User: An isoleucine sits on a loop of the recombination protein RecR from Thalassolituus, close to several cysteines. How does a nanobody meet this site?

Target: MQLPAQYRQLIECFDALPGIGPRAAARMAQHVLEHDSGERLQQAILTARRTLQHCCCCRTYSDLSICPLCTDDERSALHLLVVSGVEDQFRWEEAGYRGGYFVLHGLLSPVAGIGPRQLHLPDLKQRVETLVSAAESSSAENLLVKVVLESSVEADATGQFIEDMLAGFACRVQLLTPGQLAVDLQHARSFSAADHVPAGADK

Starting nanobody: QVQLQESGGGLVQAGGSLRLSCAASGSNLKKMPMGWYRQAPGKQRELVAVIYRRITYYADSVKGRFTISRDNAKNTVYLQMDSLRPEDTAVYYCNAFDLGGNGKEYWGQGTQVTVSS

Structure prediction before any mutation:
């Protein structure tokens, strides 16, 4: 006796998700068929896929072409934080970081076919060029780019590539782990001084 | 309170050019991000280009062929489309959004661009 094809396909869809094994997939399939949360899940997926895009500046998820963080004039134009995912961005926002972001949505991986173009590193380069130009015309301080990635072979390769790519610009590039950034942010709050330089300094 | 009116669409042969215009009326227009989306039949709407202050962005499929520009005196955004291909055929929509409040969006009615082989 075979299970219905539609039920098997539903299980297979959940089984294909990262971190979901066959037994969990089967439980998810039954749950979404038997409970109202299944209908809410279906509608949430449809809505998100129809309405969300990547912000043109930082590539976070947004229903606008440029997200509210990237249009916020009160955020520092002298700080850029490069992270691998949106959950990292949320973590640092909660921790009090108030500069700009760039979200990679992954790391370099030759095995997975993820190169600089797939991570939109040309867009990061263009954004740094823009920020450097603005800093030169309105501030004595250079742009500080912090690349904050969990330690791994892929993260080290990604960070090194970004550092090399940005070497020709008037900016400082720091490669940090999340733990190192957390310490830096706690320290900056204790002194609350020049690292709090207003975005654009009247411009 | 913001109204957007597109113009400049039409039929053109592949390799040709068109210039779309989006005239905006209302207050505080110069601070609004403005851009162009397009929607081909049976496909989802996609971002083509956006301009905000000194920042311009282009979808990969149009980089090097399309240019977005803004005339603040006329409150008008332009999309210069060169080297047009049949796959550029779509309804093109002007979009703007207000940075105040909730990022309220404004849309034009759309203008048809058809690129023949």
């Amino acid at each position: 006796m075979q299970l219905p094809a539609q039920y098997r396909q539903l299980i297979e869809c959940f089984d294909a998700l990262p971190g979901i094994g066959p037994r969990a997939a089967a439980r998810m399939a039954q749950h979404v068929l038997e409970h109202d949360s299944g209908e809410r899940l279906q509608q949430a997926i449809l809505t998100a896929r129809r309405t969300l895009q990547h912000c043109c500046c930082c590539r976070t998820y947004s229903d606008l072409s440029i997200c509210p963080l990237c249009t916020d004039d009160e955020r520092s134009a002298l700080h850029l934080l490069v992270v691998s995912g949106v959950e990292d961005q949320f973590r640092w926002e909660e921790a009090g970081y108030r500069g700009g972001y760039f979200v990679l949505h992954g790391l370099l991986s030759p095995v997975a076919g993820i190169g600089p173009r797939q991570l939109h590193l040309p867009d990061l380069k263009q954004r740094v060029e823009t920020l450097v130009s603005a800093a030169e015309s309105s501030s004595a301080e250079n742009l500080l780019v912090k690349v904050v990635l969990e330690s791994s072979v892929e993260a080290d390769a990604t960070g090194q590539f970004i550092e090399d790519m940005l070497a020709g610009f008037a900016c400082r590039v720091q490669l940090l782990t999340p733990g190192q950034l957390a310490v830096d942010l706690q320290h900056a709050r204790s002194f609350s001084a020049a690292d709090h330089v207003p975005a654009g300094a009247d411009k | 309170q913001v109204q957007l009116q597109e113009s400049g669409g039409g039929l053109v042969q592949a390799g040709g050019s068109l210039r779309l215009s989006c005239a905006a009326s209302g207050s505080n227009l110069k601070k609004m991000p403005m851009g162009w989306y397009r929607q081909a039949p049976g496909k989802q709407r996609e971002l083509v280009a956006v301009i905000y202050r000194r920042i311009t962005y282009y979808a990969d499929s149009v980089k090097g062929r399309f240019t977005i520009s803004r005339d603040n005196a006329k409150n008008t955004v332009y999309l210069q489309m060169d080297s047009l291909r049949p796959e550029d055929t779509a309804v093109y929509y002007c979009n703007a959004f207000d940075l105040g409040g909730n990022g309220k969006e404004y849309w034009g009615q759309g203008t048809q661009v058809t690129v023949s082989s």

Expert: That residue is the target's I66. The nanobody's CDR2 covers it along with the target's C56, C57 and T71, while CDR3 lies against the target's L64. Numbering is sequential along each chain, not an antibody scheme. All structures and binding effects here are model predictions, with nothing measured.

User: The binder's I55, in CDR2, rests on the target's C57. What does I55V do?

Expert: Predicted binding is much weaker. No reliable pose emerges, so the cause is uncertain, though valine may be too short to reach the cysteine.

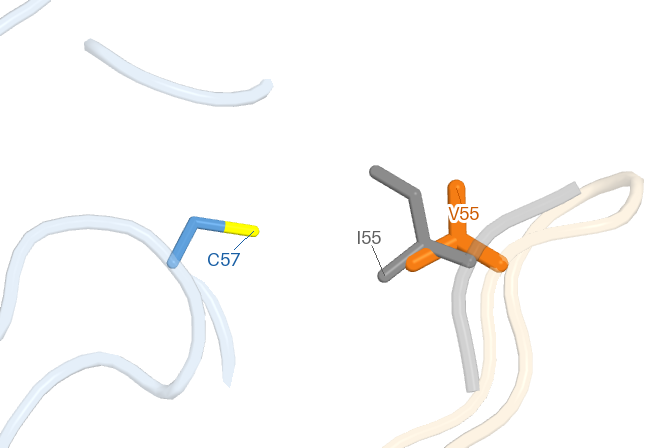
I55V laid onto the earlier pose by the target's C57, with the old side chain gray, the new one orange and target residues blue. Each close-up shows one of several predicted models, with close polar atoms joined by dashes; the text goes by what most predictions agree on, which may be fewer bonds.

User: Next door, T56 grazes the target's Q126. What about T56L?

Expert: It is predicted to strengthen binding and is kept. Leucine finds no lasting partner. The binder's R54 gains the target's A134 while its V50 leaves the target's S65, so the benefit may be indirect.

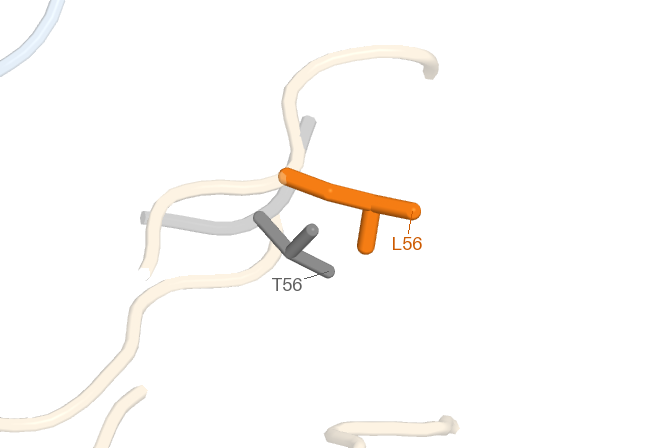
T56L, with no target residue near enough to draw.

User: In CDR3, F97 lies against the target's L64 and I66. And F97I?

Expert: The predicted effect is positive, and this swap joins T56L. Isoleucine touches only L64. A smaller hydrophobic group may fit more easily, but the contacts alone don't explain the gain.

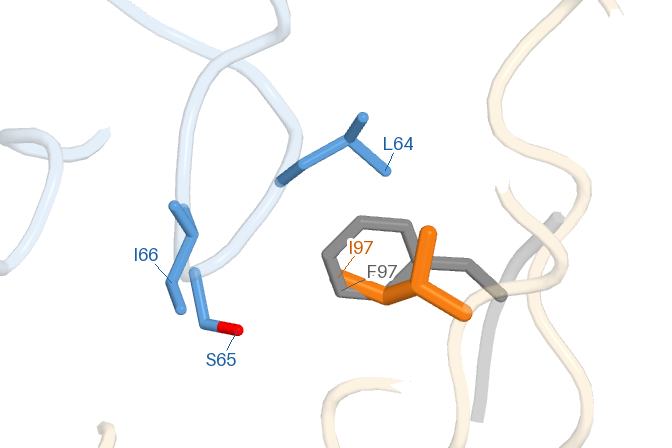
F97I with the target's L64, S65 and I66.

User: V50, in CDR2, now touches the target's C56 and I66. How does V50I compare?

Expert: Predicted binding is far weaker. Isoleucine meets C56 and S65, the framework's L47 loses S65, and its Y37 switches its hydrogen bond from the target's Q53 to S65. The extra carbon probably crowds a snug spot.

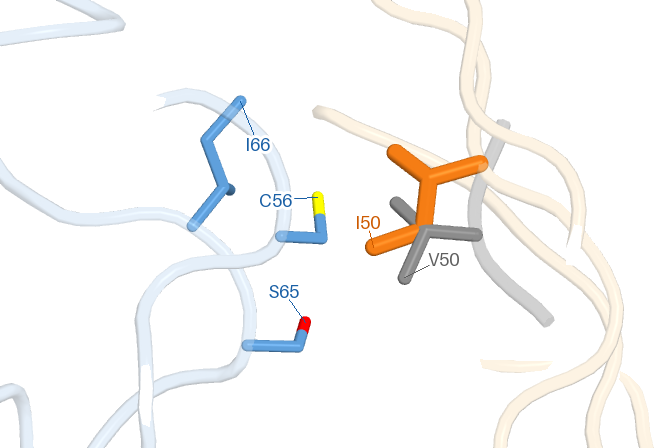
V50I with the target's C56, S65 and I66.

User: N95, in CDR3, just brushes the target's S65. What happens with N95L?

Expert: It is predicted to weaken binding sharply. Leucine hardly touches S65 either, but the pose moves, with the binder's Y37 bonding to S65 and its L47 reaching the target's C56. Asparagine's small polar group may help seat the nanobody.

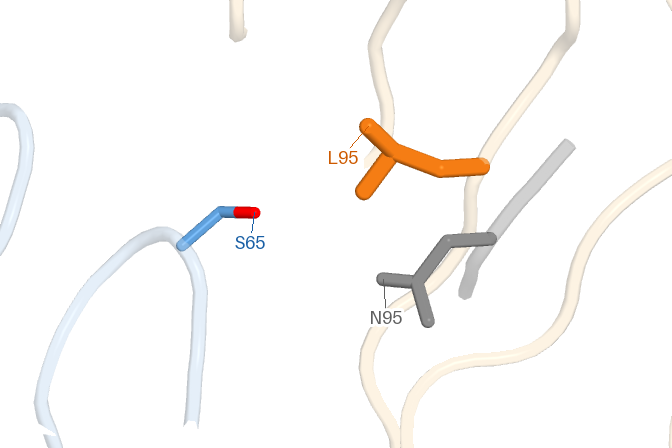
N95L beside the target's S65.

User: R53, in CDR2, forms a salt bridge with the target's D73. What about R53K?

Expert: Predicted binding is about the same. Lysine keeps the positive charge and the bridge. The best design so far retains arginine.

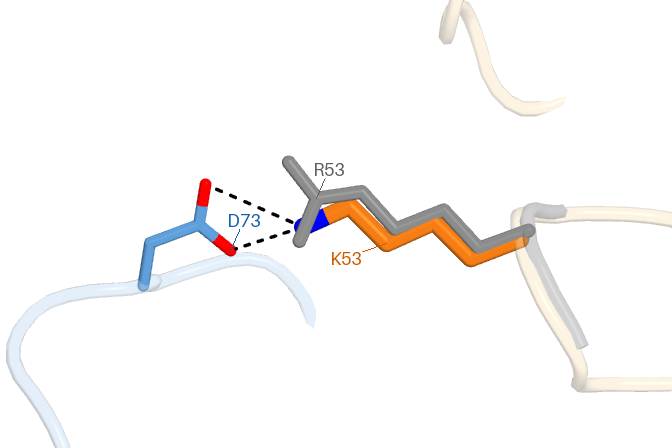
R53K with the target's D73.

User: One mutant combines I55F, G103N and E105Q. I55 touches the target's C57, while in CDR3, G103 grazes the target's L64 and E105 rests on it. The result?

Expert: Predicted binding is stronger, and all three carry forward. F55 spans the target's C56, C57 and I66, N103 settles on L64, and Q105 keeps L64 while hydrogen-bonding to the backbone of the target's D63. Broader packing and losing a negative charge near an aspartate could both help, but no swap can be credited alone.

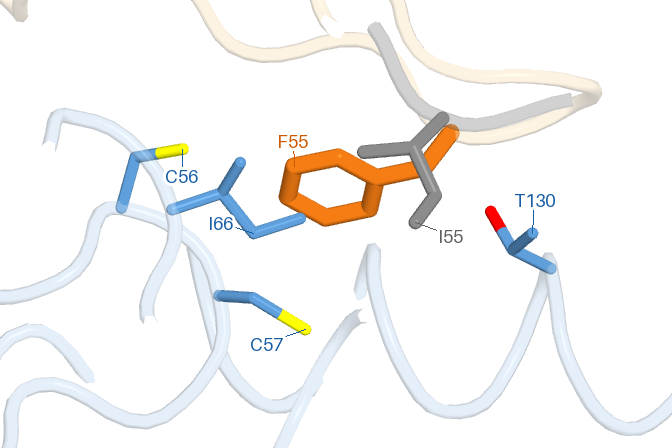
I55F with the target's C56, C57, I66 and T130.

User: Y57, in CDR2, leans on the target's C56. How does Y57L fare?

Expert: The predicted effect is strongly negative. Leucine still touches C56, and the binder's N103 gains the target's P68. However, L47 loses the target's S65, and the framework's K63 loses its salt bridge to the target's D123. Tyrosine may support these surrounding contacts in a way leucine cannot.

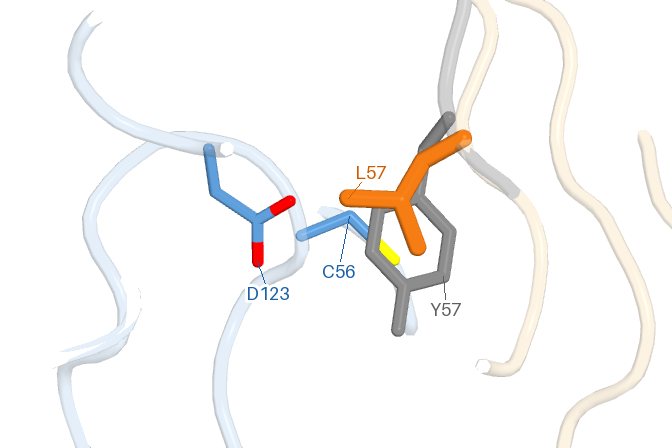
Y57L with the target's C56 and D123.

User: Y52, in CDR2, covers the target's I66 and T71, R53 pairs with its D73, and N95 skims its S65. What of Y52I, R53H and N95F together?

Expert: Predicted binding is much weaker. I52 keeps both partners, H53 touches D73 and bonds to the T71 backbone, and F95 meets S65 and I66. Yet the pose shifts, taking F55 off both target cysteines. That loss may outweigh the gains, though which swap causes it is unclear.

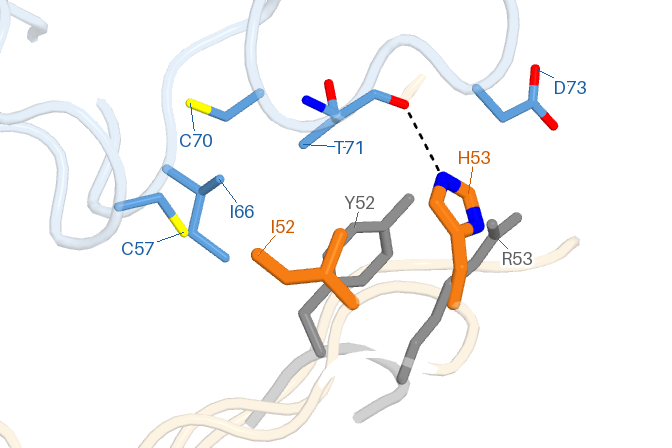
Y52I and R53H with the target's C57, I66, C70, T71 and D73.

User: And Y52V alone, replacing that ring over I66 and T71?

Expert: It is predicted to weaken binding greatly. Valine holds I66 but loses T71, probably because it is too short to span both.

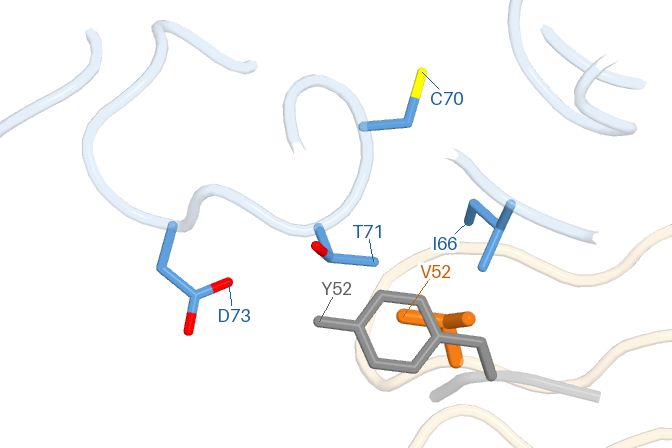
Y52V with the target's I66, C70, T71 and D73.

User: What about Y52K at the same spot?

Expert: The predicted effect is strongly negative. Lysine touches the target's T71 and bonds to its backbone, but leaves I66. The pose moves, and the binder's V50 and F55 lose the target's C56. A flexible, charged chain seems a poor substitute for the ring.

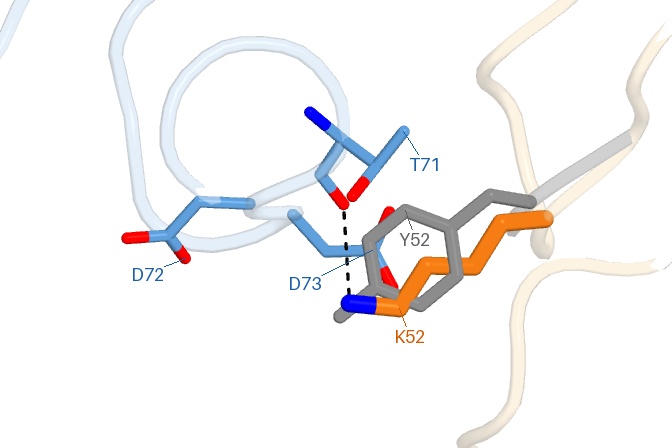
Y52K with the target's T71, D72 and D73, the old binder laid onto the new pose.

User: And Y52R?

Expert: Predicted binding is weaker, though by less than with lysine. Arginine rests on the target's T71 and hydrogen-bonds to it, but I66 is lost, and a shifted pose again pulls V50 and F55 off the target's C56. Its flat tip may partly mimic the ring.

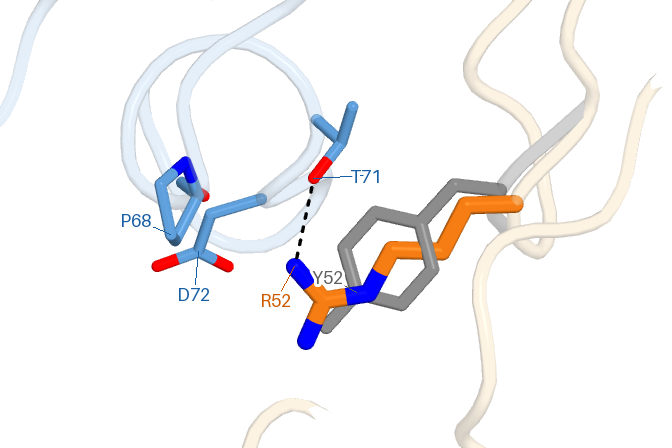
Y52R with the target's P68, T71 and D72, the old binder laid onto the new pose.

User: Take R53K, L99P and N103Y, where the old residues meet the target's D73, T71 and L64, respectively. What changes?

Expert: The predicted effect is roughly neutral, and the swaps are not kept. K53 preserves the bridge, and Y103 touches L64 and adds the target's P68. P99, in CDR3, only grazes T71, and Q105 loses its backbone bond. Gains and losses may cancel.

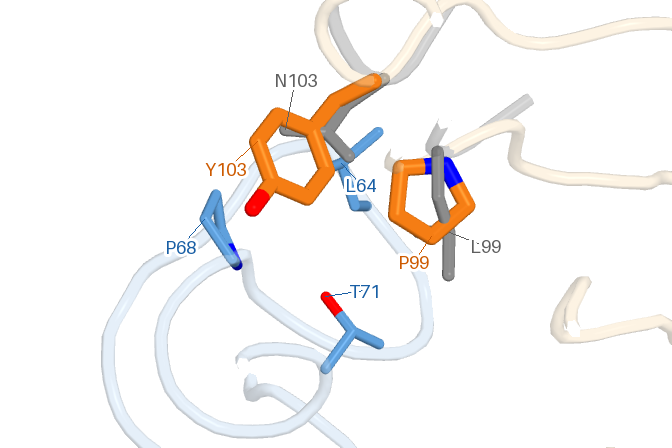
N103Y and L99P with the target's L64, P68 and T71.

User: R53Q removes the charge facing the target's D73. Does that matter?

Expert: Predicted binding is essentially unchanged, and arginine stays. Glutamine scarcely reaches D73, suggesting that the bridge contributes little.

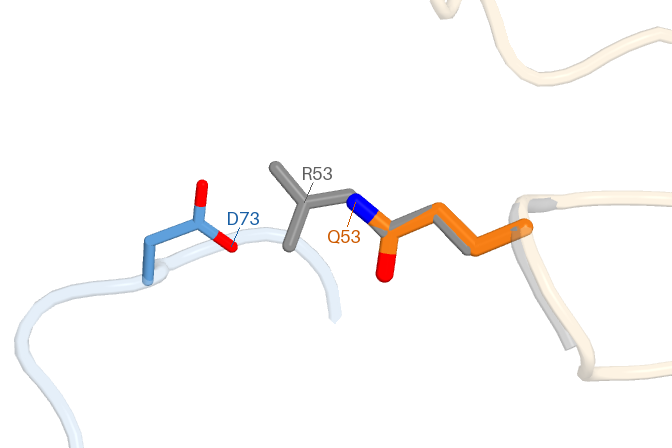
R53Q with the target's D73.

User: What about L56N, Y57N and L99A? The binder's L56 brushes the target's Q126, Y57 touches its C56, and L99 its T71.

Expert: Predicted binding holds about level, so the best design so far stands. N56 bonds through its backbone to Q126, N57 bonds to the C56 backbone, and A99 still touches T71. K31, in CDR1, gains a salt bridge to the target's D73, while N103 loses the target's L64. The new polar contacts may make up for the missing ring.

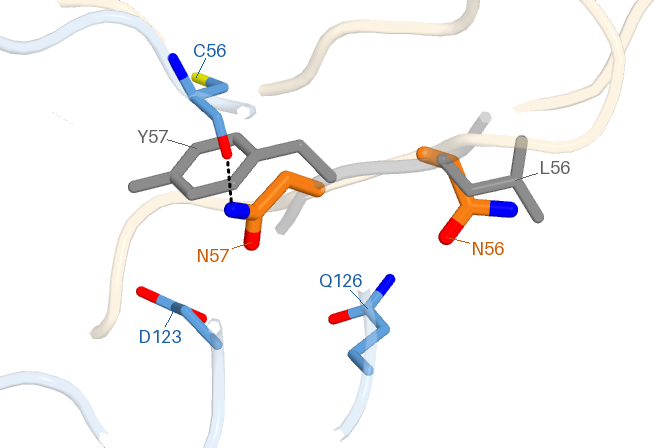
Y57N and L56N with the target's C56, D123 and Q126.

User: And R53N, a shorter replacement for the arginine paired with the target's D73?

Expert: The predicted effect is neutral, and the swap is not adopted. Asparagine makes no lasting target contact, further evidence that the bridge is dispensable.

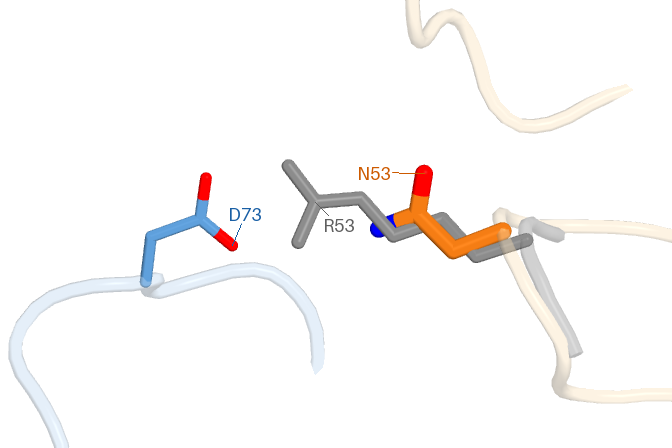
R53N with the target's D73.

User: How does Y52L do in place of the ring on the target's I66 and T71?

Expert: Predicted binding is far weaker. Leucine keeps I66 and loses T71. Reach is probably only part of the explanation, since I52 touches both in a triple mutant that also fares poorly.

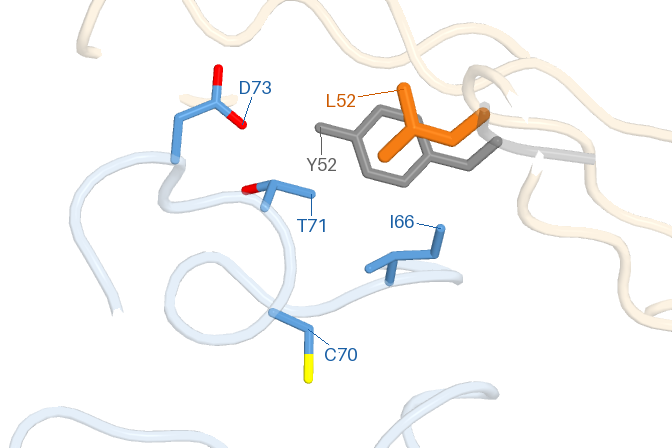
Y52L with the target's I66, C70, T71 and D73.

User: Which design is best overall?

Expert: The one carrying I55F, T56L, F97I, G103N and E105Q. Its predicted binding is much stronger than the starting nanobody's, and its interface is modelled with confidence.

Final nanobody: QVQLQESGGGLVQAGGSLRLSCAASGSNLKKMPMGWYRQAPGKQRELVAVIYRRFLYYADSVKGRFTISRDNAKNTVYLQMDSLRPEDTAVYYCNAIDLGGNNKQYWGQGTQVTVSS

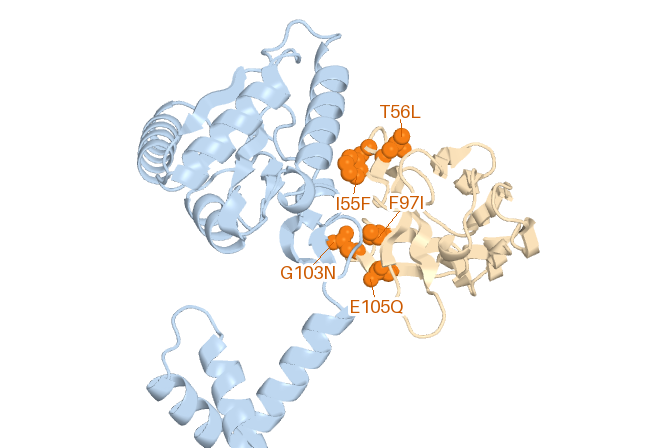
The final complex, with the target pale blue, the binder pale orange and the changed side chains as orange spheres.

User: What does this target want from a binder?

Expert: The predictions favor close packing over the target's C56, C57, L64, I66 and T71. On the binder, that means tyrosine at 52 spanning I66 and T71, a large hydrophobic residue such as phenylalanine at 55, and valine at 50. They also favor leucine at 56, isoleucine at 97 and asparagine at 95. Neutral amides at 103 and 105 suit the L64 edge, at least alongside F55.

Position 53 tolerates losing its charge, while 99 accepts smaller residues and 57 accepts asparagine within combined swaps. The predictions argue against aliphatic or positively charged replacements at 52, shrinking 55, enlarging 50, and leucine at 57 or 95. New contacts are predicted to be a poor trade when they come with a shift away from the target's cysteines.